Designing an antibody Fv against a Burkholderia phage portal protein

Target sequence: MSAAACILYSDVPERLLVSAIRHRDGVTEADLIAFDECPFSGEITETEHGTQIAFPWPRNRTMRHAIGDWLTHHGINFAVVM

Starting Fv, with each chain numbered sequentially: VH: EVQLEQSGAELMKPGASVKISCKATGYVSTFQHIEWIKQRPGHSLEWIGEIIIETGYTYYNEKVKGKVTFTADASSNTAYMQLSSLTSEDSAVYYCARRVDLTYYWGQGTTLTVSS VL: DIELTQSPATLSVTPGDSVSLSCRASQSIDIKLHWYQQKSHESPRLLIKYANKLESGIPSRFSGSGSGTDFTLSINSVETEDFGVYFCQQVNEKPLTFGGGTKLDIK

Predicted starting complex, target first:
Amino acid sequence: MSAAACILYSDVPERLLVSAIRHRDGVTEADLIAFDECPFSGEITETEHGTQIAFPWPRNRTMRHAIGDWLTHHGINFAVVM
Amino acid sequence: EVQLEQSGAELMKPGASVKISCKATGYVSTFQHIEWIKQRPGHSLEWIGEIIIETGYTYYNEKVKGKVTFTADASSNTAYMQLSSLTSEDSAVYYCARRVDLTYYWGQGTTLTVSS
Amino acid sequence: DIELTQSPATLSVTPGDSVSLSCRASQSIDIKLHWYQQKSHESPRLLIKYANKLESGIPSRFSGSGSGTDFTLSINSVETEDFGVYFCQQVNEKPLTFGGGTKLDIK
Repeated sequence: MSAAACILYSDVPERLLVSAIRHRDGVTEADLIAFDECPFSGEITETEHGTQIAFPWPRNRTMRHAIGDWLTHHGINFAVVM
Repeated sequence: EVQLEQSGAELMKPGASVKISCKATGYVSTFQHIEWIKQRPGHSLEWIGEIIIETGYTYYNEKVKGKVTFTADASSNTAYMQLSSLTSEDSAVYYCARRVDLTYYWGQGTTLTVSS
Repeated sequence: DIELTQSPATLSVTPGDSVSLSCRASQSIDIKLHWYQQKSHESPRLLIKYANKLESGIPSRFSGSGSGTDFTLSINSVETEDFGVYFCQQVNEKPLTFGGGTKLDIK
């Protein structure tokens, strides 16, 4: 199972939402959101506790640090879910 | 001062392949999203898709699947678009573009002419 | 895919006239619409971003309005350098799409 870095949609600064672009994965049909200069698109899911976004948390350390650093740079709290 | 420099005009025959380049200079961010846009003479603009130079992640407009392949060379900050099995429908100006700080920067365009 | 319909297709005016160009989206795109000007043999030039934000360096006679599905580009007192084709672009979802354009001609 792939790990994910999960955030609450409500924790995303509005300035990032202004330029965000939605898309649907052509294979999985996952509802995705792409943020400016972010290394990955995140998958949007609706939960009983609100809208969440899940980013890949890859095994490659450099790419994992890239997404972690992006989230931290923008002040977005995240949890890694296995 | 973001700048996008594209390779020069191409004259090609039907059935051939061509590769167009787009080099990003000036401001260099950690993850550069390069978009490609097609414009046939007298037509509107058509978004082809995008590549992230540093990761190689690509997204293609469904209308161009099988026609277009994006690649990139992170060490030279250059994105490439390859068009295969050329037909007259591929004759167009091709632009690359990049979004930085809520604005869009465009390359100068590369004119592709496919004639028999 | 989100379809953008621009009208009119062509608009003939005299310098000094004020004009409005329409762009209608096939579904709501909130404010995620850009306007471009394109002159012959040139790259598109960004005029308005996110429905109503004037791009740096663009004259204040250009303005944008609208949200959801109906958007307007206004040019107050058209100048000779404003003639060309105007495109709208939605940036709400991929694939990004453009309108068919409105050609602004000198009368």

Every structure and binding effect described here is a computed prediction, and none has been measured.

Trial 1. We begin with heavy Y57I and light E93I. In the starting design, our first reference, heavy Tyr57 grazes the target's His23, and light Glu93 lies against its Arg22. The modelled interaction gets stronger, and this becomes the new reference. Ile57 packs on the target's Phe40, while Ile93 keeps the contact with Arg22. The added hydrophobic contact is a plausible reason, although we cannot separate the two swaps.

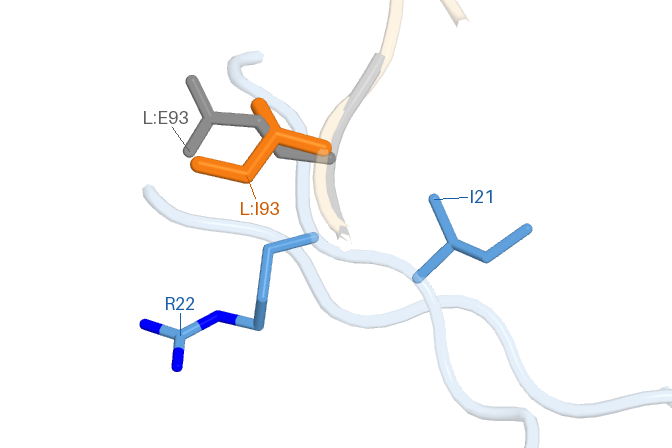
Light E93I beside the target's Ile21 and Arg22, with the old side chain gray, the new one orange and target residues blue. Each close-up shows one of several predicted models, with close polar atoms joined by dashes; the text counts only contacts that most of the models share.

Trial 2. Next come light K94R and L96I. Lys94 rests against the target's Ile21 and His23 and forms a backbone-to-backbone hydrogen bond with Arg22; Leu96 also touches Ile21. The pair is predicted to impair binding, so the reference stays. All those contacts survive, and heavy Tyr59 even gains a hydrogen bond to the target's Ser41. The contacts do not explain the loss.

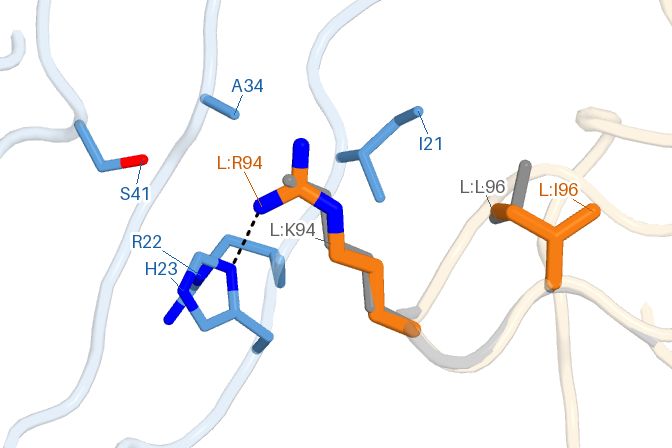
Light K94R and L96I with the target's Ile21, Arg22 and His23.

Trial 3. Now consider heavy I57T and Y59D, where Ile57 sits against the target's Phe40 and Tyr59 against its His23. This design ranks lower and is set aside. Thr57 only brushes the target's Pro39, and Asp59 hardly reaches His23. Smaller, more polar side chains give up packing at both positions, which probably accounts for the drop.

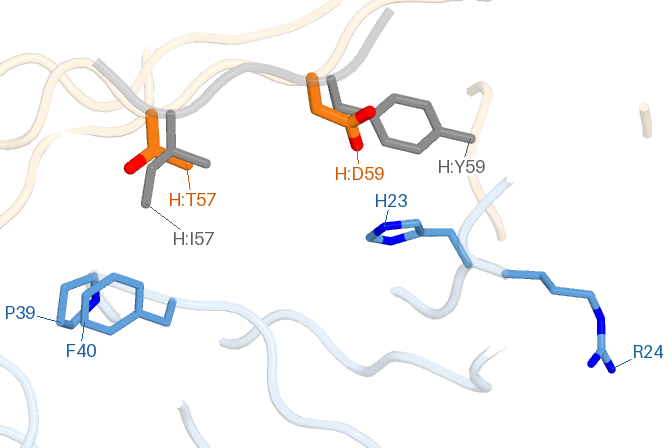
Heavy Y59D and I57T with the target's His23, Pro39 and Phe40.

Trial 4. The swaps are heavy S29V and L102V. In the reference, Ser29 touches the target's Glu37, and Leu102 makes only glancing contact with Ser19 and Asp36. The modelled interaction gets weaker, and we keep neither. The valines make much the same contacts, so the cause is unclear. One possibility is the loss of the serine hydroxyl, which hydrogen-bonds to Glu37 in the starting model.

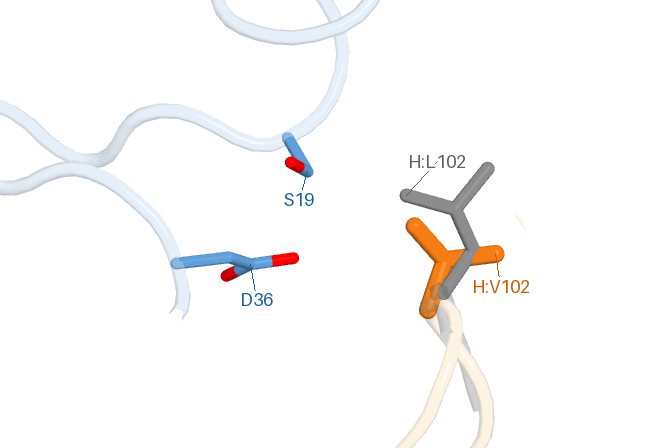
Heavy L102V near the target's Ser19 and Asp36.

Trial 5. Here heavy Y59S accompanies light V91L. Tyr59 packs on the target's His23, while Val91 skims Ala20 and Ile21. The combination is predicted to be neutral, leaving the reference in place. Ser59 has little contact with His23, and Leu91 stays as peripheral as valine. The tyrosine ring thus seems dispensable, which suggests that the loss in trial 3 came from Thr57 or the charge of Asp59.

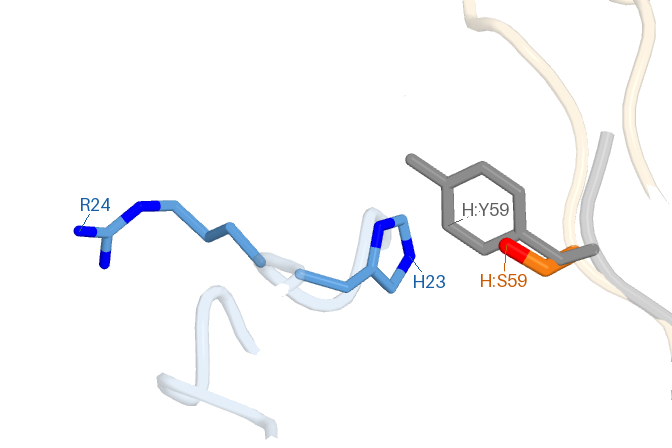
Heavy Y59S beside the target's His23 and Arg24.

Trial 6. Take heavy L102R with light V91F. Leu102 lightly touches the target's Ser19 and Asp36, as Val91 does Ala20 and Ile21. Together they are predicted to be deleterious and are dropped. Arg102 finds no lasting contact, even with acidic Asp36 nearby, and Phe91 merely skims Val18, Ala20 and Ile21. The added bulk may be hard to accommodate when it brings no firm packing.

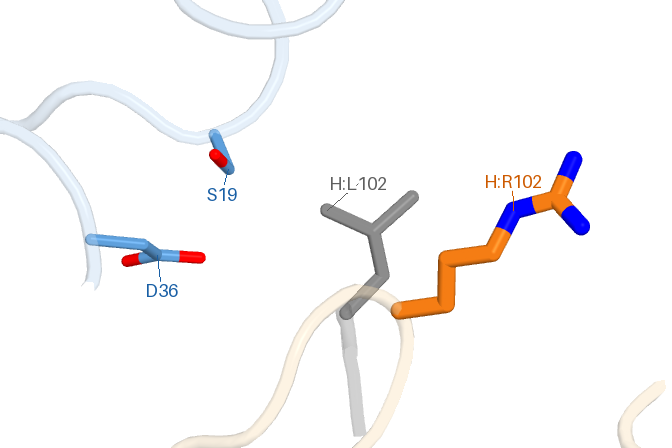
Heavy L102R near the target's Ser19 and Asp36.

Trial 7. We turn to heavy I52V and light V91R. Ile52 packs against the target's Pro39, and Val91 lies at the fringe of Ala20 and Ile21. The design ranks about level with the reference, which stands. The shorter Val52 loses Pro39, and Arg91 remains marginal. Apparently that Pro39 contact is not essential, and size alone is no obstacle at light 91.

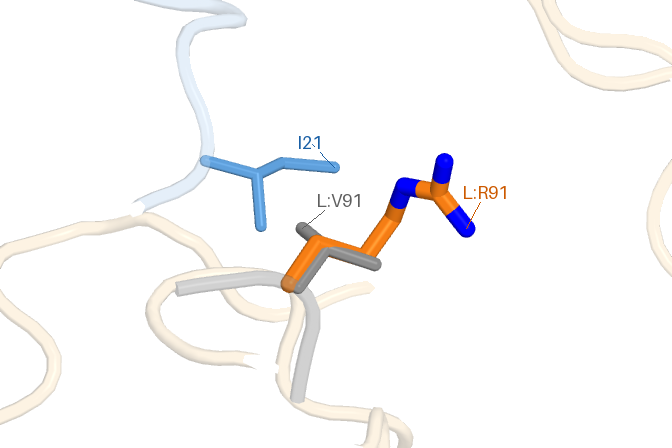
Light V91R beside the target's Ile21.

Trial 8. This trial combines light V91E and I93L. Val91 grazes the target's Ala20 and Ile21, and Ile93 leans on Arg22. The result ranks lower, so we discard it. Leu93 retains Arg22, and Glu91 packs on Ile21. Heavy Tyr59 gains a hydrogen bond to the target's Ser41 and heavy Arg99 one to the Ser19 backbone, while heavy Phe31 loses Glu37. Pressing a carboxylate against hydrophobic Ile21 may cost more than the new bonds return.

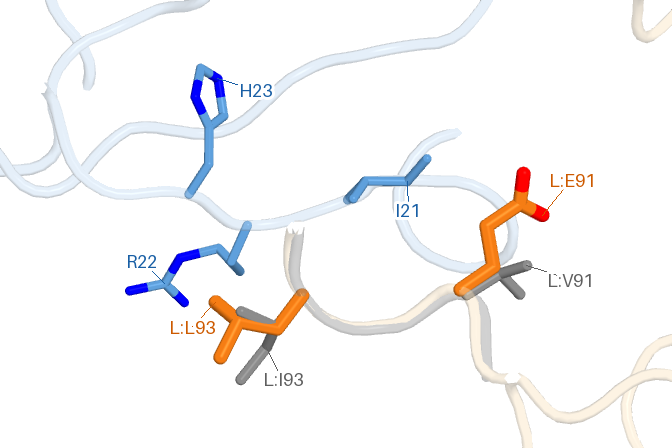
Light I93L and V91E with the target's Ile21, Arg22 and His23.

Trial 9. Now we make heavy V100K and light N92Y. Val100 has no consistent contact with the target, and Asn92 hydrogen-bonds to its Arg22, backbone to backbone. The swaps are predicted to improve binding, and both enter the reference. Tyr92 preserves the backbone bond. Lys100 now lies against the target's Glu37, and heavy Arg98 gains a salt bridge to that same glutamate. More positive charge around an acidic loop is a likely explanation, though the tyrosine may contribute too.

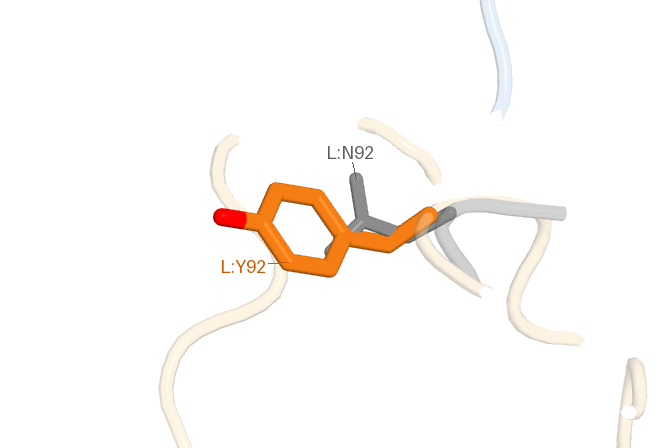
Light N92Y, with no target residue close enough to be drawn.

Trial 10. Both swaps, heavy E54G and T55N, fall in CDR-H2. Glu54 makes no steady contact, while Thr55 packs on the target's Met63. The pair is predicted to be beneficial and is carried forward. Asn55 trades that packing for a hydrogen bond to the backbone of the target's Pro39, and heavy Phe31 loses contact with Glu37. Gly54 stays clear of the target. The new bond may help, as may removing a negative charge or giving the loop glycine's flexibility.

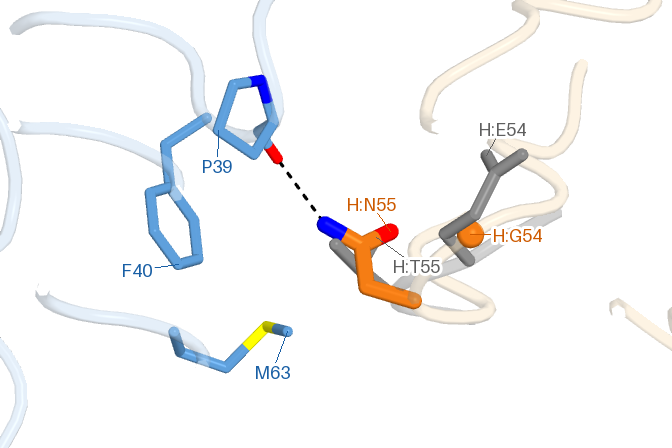
Heavy T55N and E54G with the target's Pro39, Phe40 and Met63.

Trial 11. We pair heavy H33Y with light I93L. His33 hydrogen-bonds to the backbone of the target's Cys38, and Ile93 rests on Arg22. The modelled interaction is essentially unchanged, so the reference holds. Tyr33 keeps the bond and adds packing on Glu37, heavy Phe31 shifts from Met63 to Glu37, and Leu93 still meets Arg22. Each replacement seems to do its predecessor's job. Leucine's acceptance here also points to Glu91 as the likelier problem in trial 8.

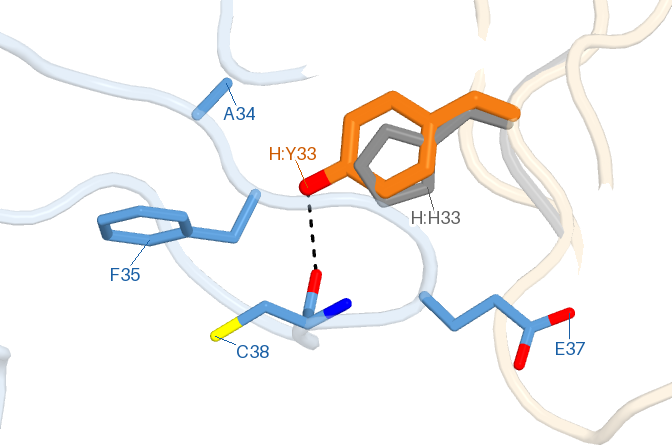
Heavy H33Y with the target's Glu37 and Cys38.

Trial 12. The swaps are light K94M and L96D. Lys94 contacts the target's Ile21, His23 and Arg22 backbone, and Leu96 packs on Ile21. They are predicted to impair binding and are not kept. Met94 retains lysine's contacts, but Asp96 scarcely touches Ile21. The heavy chain gains contacts with Glu37, including a salt bridge from Lys100, yet loses the His33 bond to Cys38, the Arg99 salt bridge to Asp36 and the Leu102 packing on Val18. Replacing a hydrophobic contact with a charge may unsettle the wider interface.

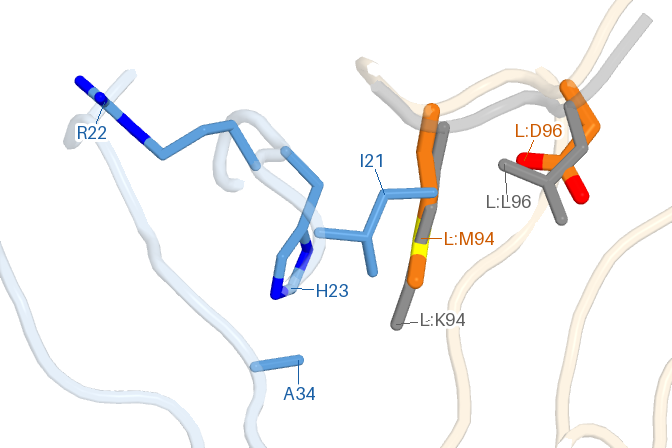
Light K94M and L96D with the target's Ile21, Arg22 and His23.

Trial 13. Consider heavy N55Y with light V91I. Asn55 hydrogen-bonds to the target's Pro39 backbone, while Val91 brushes Ala20 and Ile21. The modelled interaction gets weaker, and the reference remains. Tyr55 spreads over the target's Pro39, Phe40, Met63 and Ala66 but lacks the hydrogen bond, and heavy Phe31 moves from Met63 to Glu37. Ile91 changes little. Together with trial 10, this suggests that the backbone bond is worth more at heavy 55 than broad packing.

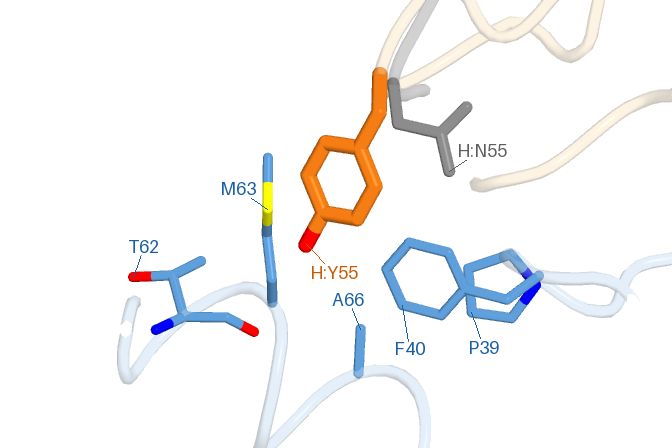
Heavy N55Y with the target's Pro39, Phe40, Met63 and Ala66.

Trial 14. Here we try light V91N and I93R. Val91 grazes the target's Ala20 and Ile21, and Ile93 packs on Arg22. The predicted effect is neutral, and neither swap is adopted. Asn91 packs on Ile21. Arg93 still lies against Arg22 and forms a salt bridge with the target's Asp31, but its charge sits close to Arg22 and Arg24. Attraction and repulsion may roughly cancel.

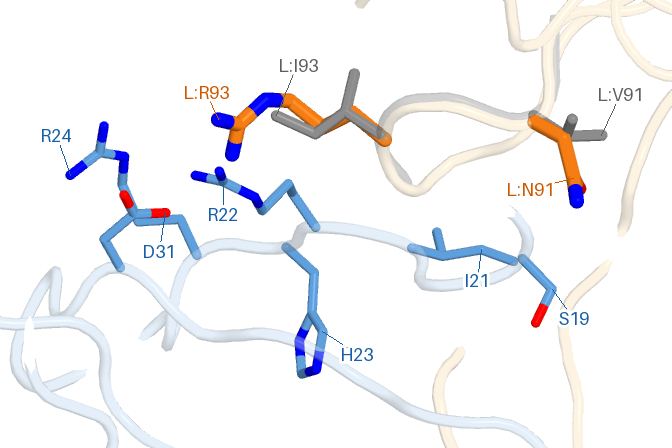
Light I93R and V91N with the target's Ile21, Arg22, Arg24 and Asp31.

Trial 15. The swaps are heavy L102G and light V91L. In the current reference, Leu102 packs on the target's Val18 and Ser19, while Val91 skims Ala20 and Ile21. The design ranks about the same and does not replace the reference. Gly102 retains only faint contact with Ser19 and Asp36, and Leu91 stays marginal. The leucine packing at heavy 102 therefore appears to contribute little.

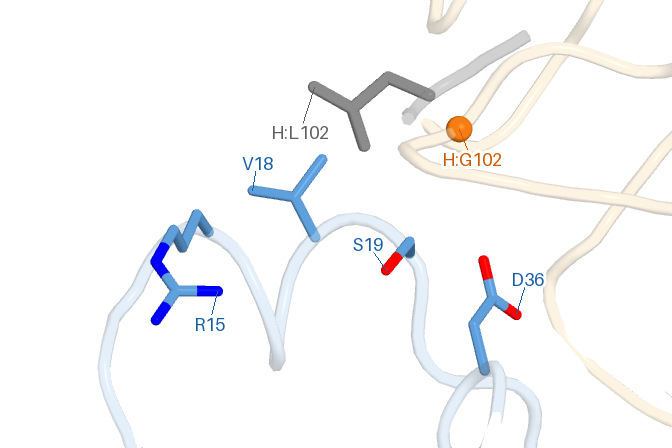
Heavy L102G near the target's Val18, Ser19 and Asp36.

The best design is the one from trial 10, carrying heavy E54G, T55N, Y57I and V100K with light N92Y and E93I. It ranks far higher than the start, and its interface is predicted with confidence.

Final sequence: VH: EVQLEQSGAELMKPGASVKISCKATGYVSTFQHIEWIKQRPGHSLEWIGEIIIGNGITYYNEKVKGKVTFTADASSNTAYMQLSSLTSEDSAVYYCARRKDLTYYWGQGTTLTVSS VL: DIELTQSPATLSVTPGDSVSLSCRASQSIDIKLHWYQQKSHESPRLLIKYANKLESGIPSRFSGSGSGTDFTLSINSVETEDFGVYFCQQVYIKPLTFGGGTKLDIK

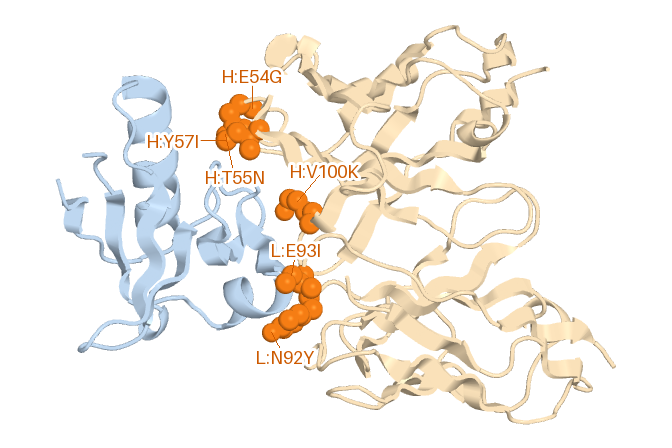
The final complex, with the target pale blue, the binder pale orange and side chains that differ from the start as orange spheres.

So what does this target want? Since swaps came in pairs, preferences at single positions are inferences. At the target's acidic Asp36 and Glu37, the predictions favor positive side chains, supplied by heavy Arg98, Arg99 and Lys100, with the hydroxyl of heavy Ser29 alongside. They favor hydrogen-bond donors for the neighboring backbone: histidine or tyrosine at heavy 33 for Cys38, and asparagine at heavy 55 for Pro39. Hydrophobic packing comes from heavy Ile57 on Phe40 and heavy Phe31 on Pro39, Met63 and Ala66.

The light chain holds the target from Leu17 to His23. Light Lys32 bonds to the backbone there, Tyr50 covers Val18 and Ser19, and Tyr92 and Lys94 pair their backbones with Arg22. The predictions favor keeping light Lys94 and Leu96 against Ile21, with isoleucine or leucine at light 93. Heavy 52, 59 and 102 can accept smaller residues, and light 91 tolerates several without evident gain. They argue against acidic side chains beside the target's Ile21, and against giving up the Pro39 hydrogen bond for bulk.